User: What is the target, and what is its binding site like?

Expert: It is the sporulation lipoprotein YhcN/YlaJ from Ornithinibacillus, possibly one domain of it. The site combines helices, strands and loops, including the C-terminal tail, and mixes charged side chains with a few hydrophobic ones. Every structure and binding outcome here is a prediction from modeled complexes, not a measurement.

User: The target sequence is: MRKYQFLLFIVFILTAGCTSSSSEPSEKTNPIHISNVSTKHSYDQSYANQAKSTLAQKKNVTKVFAVNSDKLLMIAIDVPHHERLQLKKYEKKLTKEMKKKFKKTSLKVEVSSDQKILWKLEQLEEEIRNGSISKKELKKKLEDISKLMKEKT

The starting design, a 64-residue minibinder, is: LRDFDYYFRNGDDYRGQYYYYRRYYFRSYREYEDAYRFFRRLGLLDDDDIEFFEYMLRRFRRRQ

Modelled complex:
């Protein structure tokens, strides 16, 4: 009785079935039912996930959170053992890299190393994961986080 | 900064110090706790800031 046969079948089934996800918000609103036109579905987080995948490979980055709307991609990084003298330079470098990566999208790209921004993006990620936030609420919270990031230096 | 109150009384850049402690990761629990107590006493922290600073203190593990 070989266990590799069991593992092969499980892996194949999982890969075949797990992408049926996020059939985008098909709030296929019936034209006749106007009261439900504004849905509470979140934006697709594919761009945020791509940013996290890229930045998690950086050896100086110990945490990364990211959230996108239709117009804004916010990214927060934790670099706790840096390079305090060079933290802003590193943040600018990663900002340029991320802007280049998403150049062909319509997204405004922002990268922060601010600990409060990191904390707020973690919370917003959790709200999205829990399904506890509408598109309108997500967009507003993301804009508020962007304003907080740009608050006086 | 053992003399945190002294520094603020004589330097008076409370906003600059708030942003410094808000933005950067610190390794000293006691230094961070002293700054938090000072900002809270001055009324510089809204409810969102208080929640954030208490989160950061939990993150640093108490040693005292």
């Amino acid at each position: 009785m070989r266990k590799y046969q069991f593992l092969l079948f499980i892996v194949f089934i999982l890969t075949a079935g797990c992408t049926s996800s996020s059939s985008e918000p098909s709030e296929k609103t019936n034209p006749i039912h106007i009261s439900n036109v504004s849905t509470k579905h979140s934006y697709d987080q594919s761009y945020a996930n791509q940013a996290k995948s890229t930045l998690a490979q950086k050896k100086n980055v110990t945490k990364v959170f990211a959230v996108n709307s239709d117009k804004l991609l916010m990214i927060a990084i934790d670099v706790p053992h840096h390079e305090r003298l060079q933290l802003k330079k590193y943040e600018k470098k990663l900002t340029k890299e991320m802007k280049k990566k998403f150049k062909k999208t319509s997204l405004k790209v922002e990268v922060s190393s601010d600990q409060k921004i990191l904390w707020k993006l973690e919370q917003l990620e959790e709200e999205i994961r829990n399904g506890s936030i509408s598109k309108k609420e997500l967009k507003k919270k993301l804009e508020d986080i962007s304003k907080l990031m740009k608050e006086k230096t | 900064l053992r003399d945190f109150d002294y520094y603020f009384r004589n330097g008076d850049d409370y906003r600059g110090q708030y942003y410094y402690y808000r933005r950067y990761y610190f390794r000293s629990y006691r230094e961070y706790e002293d700054a938090y107590r000072f900002f809270r006493r001055l009324g510089l922290l809204d409810d969102d800031d208080i929640e954030f600073f208490e989160y950061m203190l939990r993150r640093f593990r108490r040693r005292q």

How do they fit together?

Expert: The binder's helix 1 faces target Asp114, Leu148 and Glu151, and the following loop reaches target Pro80 and Leu87. Helix 3 lies against target Gln115, Lys116, Trp119 and Lys120. This design is the first template, the best so far, against which each variant is compared.

User: What does R22K/R23F do?

Expert: Computed binding goes down sharply. In the template, both helix 1 arginines form salt bridges with target Asp114. Arg22 also pairs with Glu151 and hydrogen bonds to the Leu148 backbone, while Arg23 bonds to the Glu151 backbone. The variant has no reliable pose, so its contacts are unknown. Lysine offers fewer hydrogen bond donors and phenylalanine has no charge, so this network probably suffers, though neither substitution can be blamed alone.

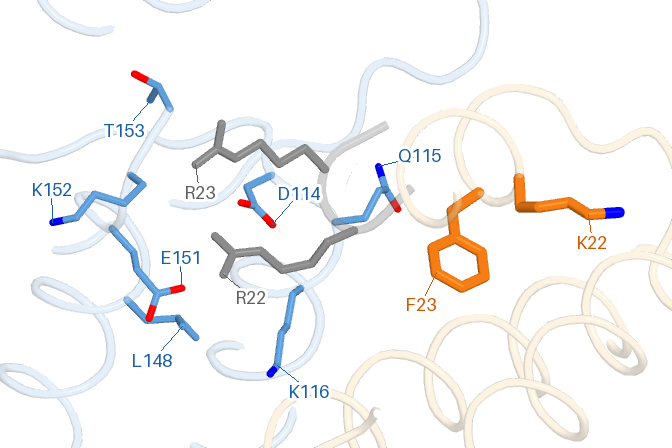
R22K/R23F overlaid on the template's pose near target Asp114, Leu148 and Glu151, with old side chains gray, new ones orange and target residues blue. In every panel, a dashed line is a polar contact in that particular model; some don't hold up in repeat predictions, and the text doesn't count them.

User: What about D3R?

Expert: Predicted binding is about the same, and the template stays. Position 3, near the start of helix 1, makes no lasting target contact with either charge.

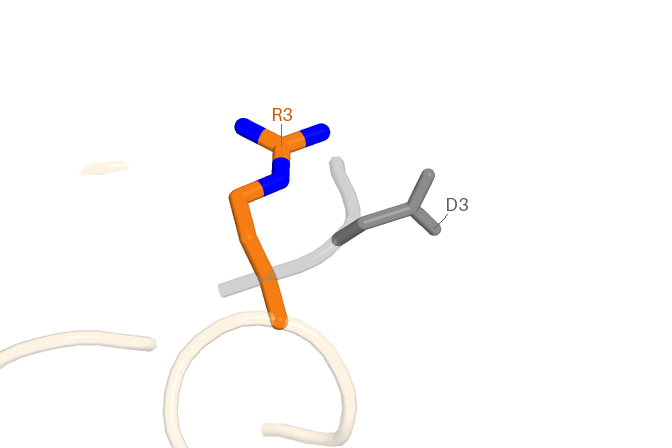
D3R, with no target residue near enough to show.

User: And R15Q/R22M?

Expert: This variant is predicted to bind much more weakly, and it cannot be placed on the target with confidence. Arg15, in helix 1, has no stable contact in the template, whereas Arg22 bridges target Asp114 and Glu151. Methionine is long but cannot form salt bridges, making R22M the likelier cause, although it is not tested alone.

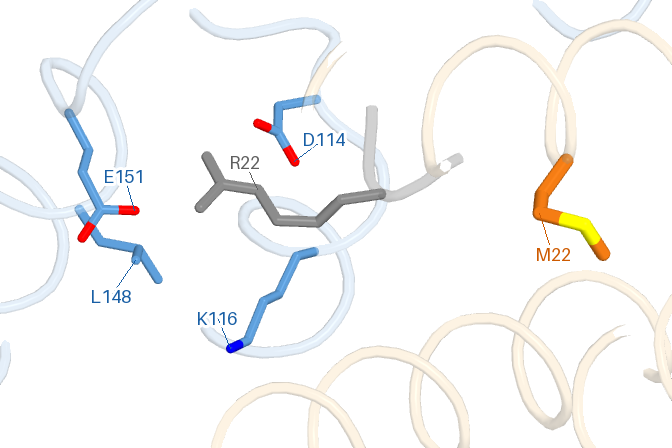
R22M overlaid on the template's pose, beside target Asp114, Lys116, Leu148 and Glu151.

User: How does Y19F/F52L fare?

Expert: Predicted binding is far weaker, again without a dependable pose. Binder Tyr19, in helix 1, hydrogen bonds to target Glu151 and rests against it and Lys152. Binder Phe52, in helix 3, nestles against target Gln115, Lys116 and Trp119. The variant removes the hydroxyl from one and the aromatic ring from the other, and either loss could matter.

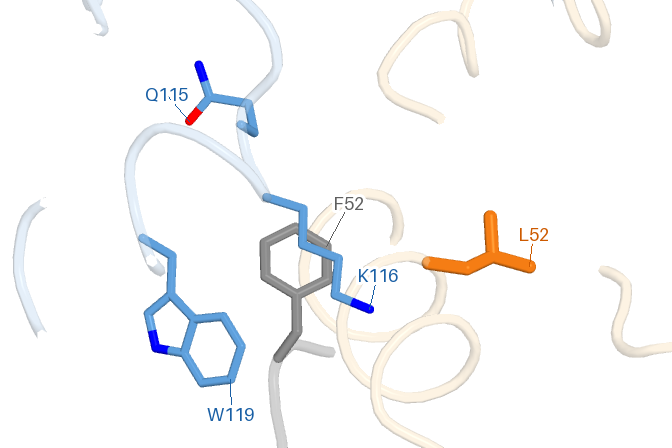
F52L overlaid on the template's pose, among target Gln115, Lys116 and Trp119.

User: What happens with R15M/F26Y?

Expert: Computed binding is essentially unchanged, so the template is kept. Neither position 15 nor loop position 26 holds a steady target contact before or after. This template tolerates losing Arg15, which adds to the suspicion on R22M earlier.

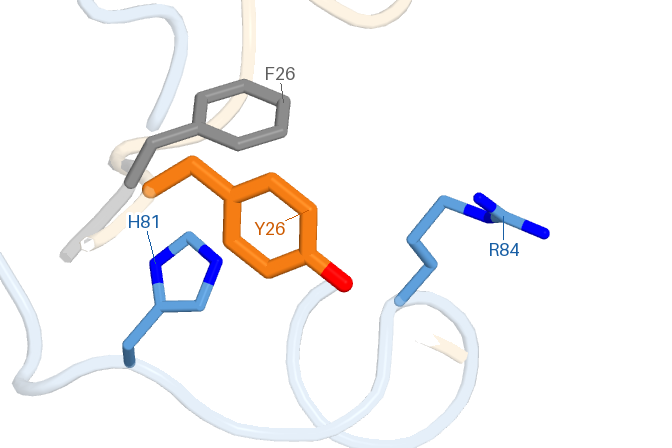
F26Y, with target His81 and Arg84 nearby.

User: What about Y20Q?

Expert: Computed binding drops steeply. Binder Tyr20, in helix 1, only grazes target Arg84, and glutamine does the same, so the contacts do not explain the drop. The ring may help support the binder's own structure, but that is conjecture.

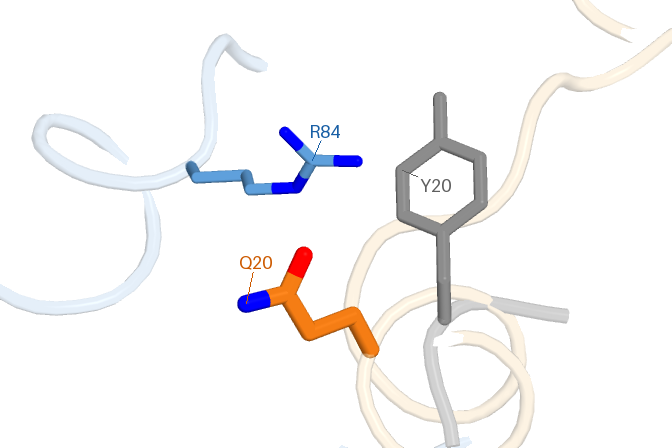
Y20Q beside target Arg84.

User: And R22T/R23M?

Expert: The variant is predicted to bind far more weakly, with no trustworthy pose. Threonine is short, methionine is nonpolar, and neither can replace the arginines' salt bridges to target Asp114 and Glu151. All three variants lacking Arg22 fare badly, which suggests this acidic patch needs arginine, though each carries a second substitution.

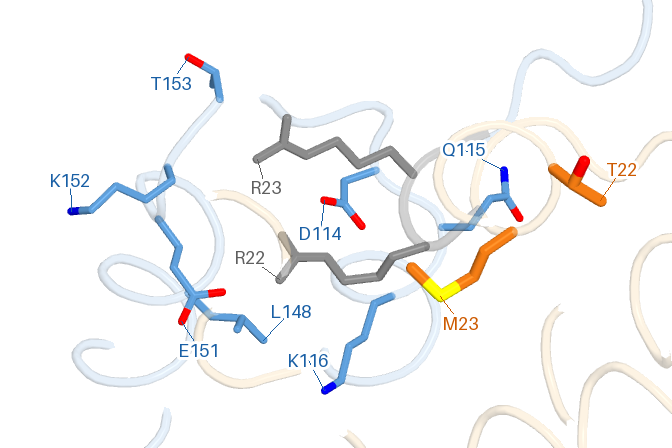
R22T/R23M overlaid on the template's pose, near target Asp114, Leu148 and Glu151.

User: What does Y19L/D48E do?

Expert: Predicted binding is stronger, and this variant becomes the template. Binder Leu19 gives up tyrosine's hydrogen bond to target Glu151 and packs against Thr153, the last residue of the tail. In helix 3, Glu48 keeps aspartate's salt bridges to target Lys116 and Lys120 and its contact with Trp119, and now also packs against both lysines. Its extra methylene plausibly gives more surface without sacrificing charge, but the gain belongs to the pair. The Tyr19 hydroxyl appears dispensable here, hinting that F52L is the costlier half of Y19F/F52L.

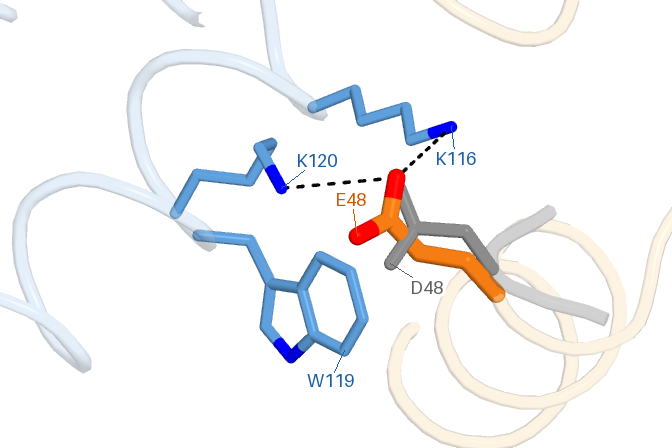
D48E beside target Lys116, Trp119 and Lys120.

User: What does D3R do on this template?

Expert: It leaves computed binding about level and is not carried forward. Position 3 still makes no steady target contact. Binder Leu1 picks up a contact with target Glu151, to no evident benefit.

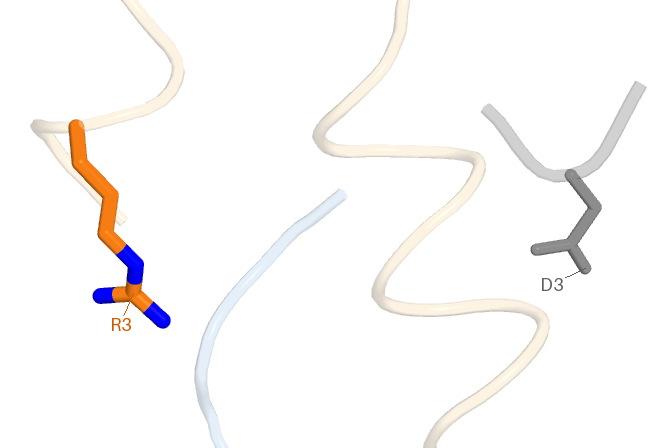
D3R with the template overlaid on the variant's pose, and no target residue close enough to draw.

User: How about R15E?

Expert: Computed binding goes down. In the current template, binder Arg15 forms a salt bridge with target Glu151 and lies against Thr153. Glutamate loses both contacts and may be repelled by the acidic tail. The earlier tolerance of methionine comes from a template where Arg15 is not engaged, so a position's value can apparently depend on substitutions elsewhere.

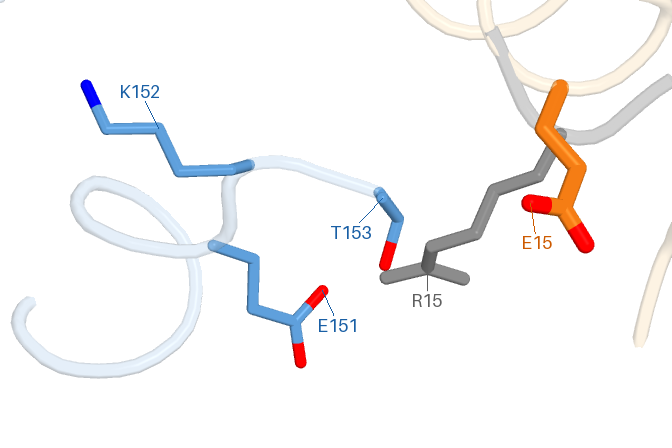
R15E near target Glu151, Lys152 and Thr153.

User: And F60I?

Expert: This variant is predicted to bind more tightly and becomes the template, which now carries Y19L/D48E/F60I. Position 60, late in helix 3, has no persistent target contact as either residue, so the contacts offer no explanation. An indirect effect on the binder's own packing is possible.

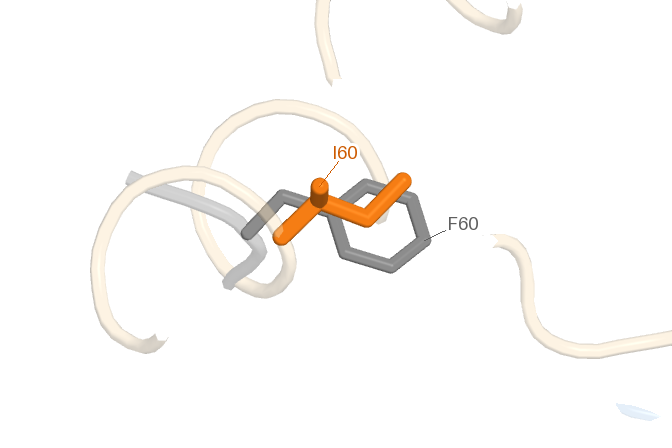
F60I, with no target residue within drawing range.

User: What comes of R2D?

Expert: Predicted binding holds about steady, so the template stands. Position 2, at the start of helix 1, engages the target with neither side chain, which probably explains why reversing its charge matters little.

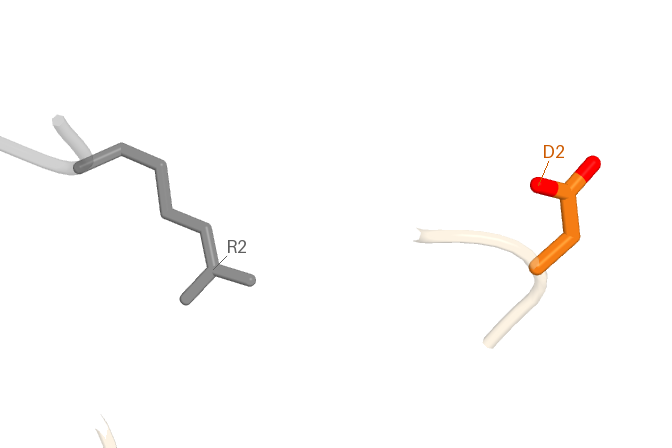
R2D with the template overlaid on the variant's pose, and no target residue near enough to show.

User: And R2D/F8V together?

Expert: There is no appreciable change in computed binding, and neither is kept. Both helix 1 positions lack stable target contacts before and after, and shrinking the ring at position 8 to valine seems tolerated.

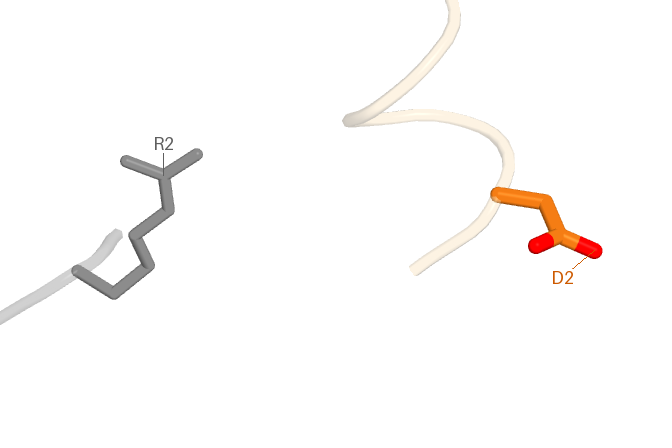
R2D with the template overlaid on the variant's pose, without any target residue in range.

User: What about Q17M/L44I?

Expert: The variant is predicted to bind about as well as the template, which stays. Neither position 17 in helix 1 nor position 44 in a loop settles against the target in either form. Binder Leu19 loses a contact it has in this template with target Lys152, at no apparent cost.

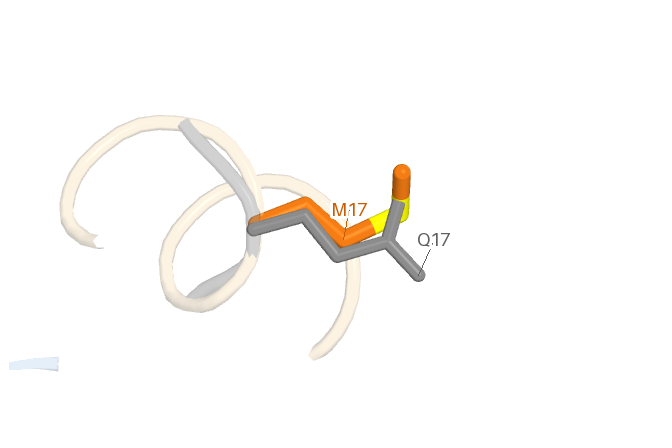
Q17M, with no target residue close enough to appear.

User: How does F26P/E48D fare?

Expert: Predicted binding is weaker. Binder Phe26 lies against target Arg84 in this template, and proline loses that contact. Asp48 retains the salt bridges and the Trp119 contact but no longer packs against target Lys116 and Lys120. Elsewhere, binder Tyr20 loses a hydrogen bond to Arg84, and Leu19 its contact with Lys152. This fits a preference for glutamate at 48, but proline could also distort the loop, so the cause remains unresolved.

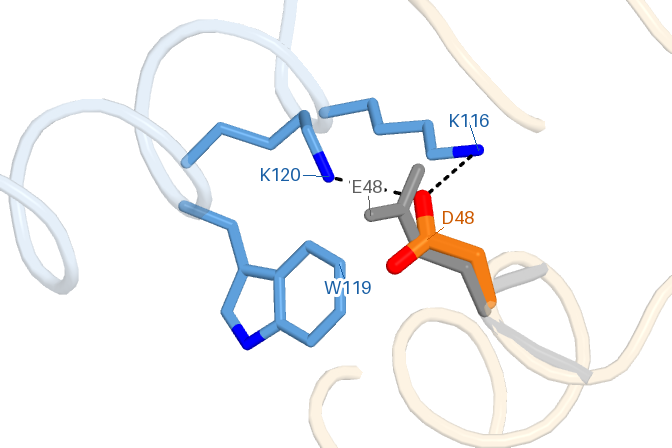
E48D beside target Lys116, Trp119 and Lys120.

User: And D3R/G16A?

Expert: Computed binding stays much the same, and the template is retained. Position 3 again has no steady contact. Position 16, in helix 1, merely brushes target Thr153 as glycine or alanine, so the added methyl seems to gain little.

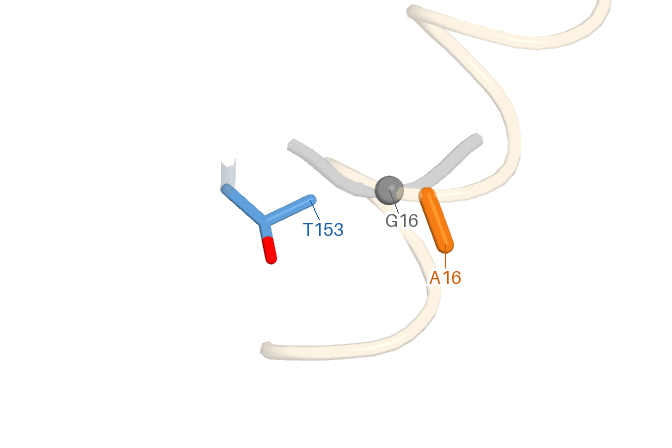
G16A near target Thr153.

User: Which design is best overall, and what does this target want from a binder?

Expert: The best carries Y19L/D48E/F60I. Its predicted binding is much stronger than the starting design's, and its interface is modeled with confidence.

Its sequence is: LRDFDYYFRNGDDYRGQYLYYRRYYFRSYREYEDAYRFFRRLGLLDDEDIEFFEYMLRRIRRRQ

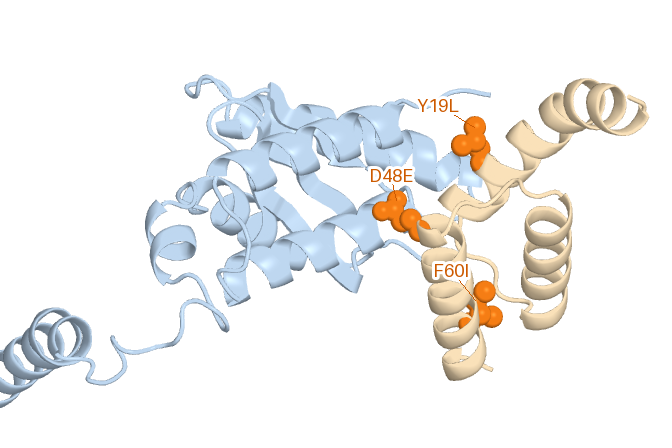
The final complex, with the target pale blue, the binder pale orange and side chains that differ from the start as orange spheres.

The predictions favor arginines at binder positions 22 and 23, facing target Asp114, Glu151 and nearby backbone groups. Arg15 adds another salt bridge to Glu151, while Leu19 packs along the tail from Glu151 to Thr153. Binder Tyr20, Tyr24 and Phe26 surround target Arg84 with aromatic rings, and Tyr20 is the one shown to matter on its own.

On helix 3, the predictions favor an acid at 48, probably glutamate, against target Lys116 and Lys120, and aromatic Phe52 against Trp119. Binder Asp49 pairs with Lys116, Glu51 and Tyr55 touch Trp119, and Arg59 pairs with target Asp78, though these are never varied. Isoleucine is preferred to phenylalanine at 60 for reasons the contacts leave open.

The predictions argue against replacing the central arginines, putting glutamate at 15 or putting glutamine at 20. Leucine at 52 and proline at 26 are also suspect, although each appears only in a pair. The substitutions tried at 2, 3, 8, 16, 17 and 44 make little difference to predicted binding.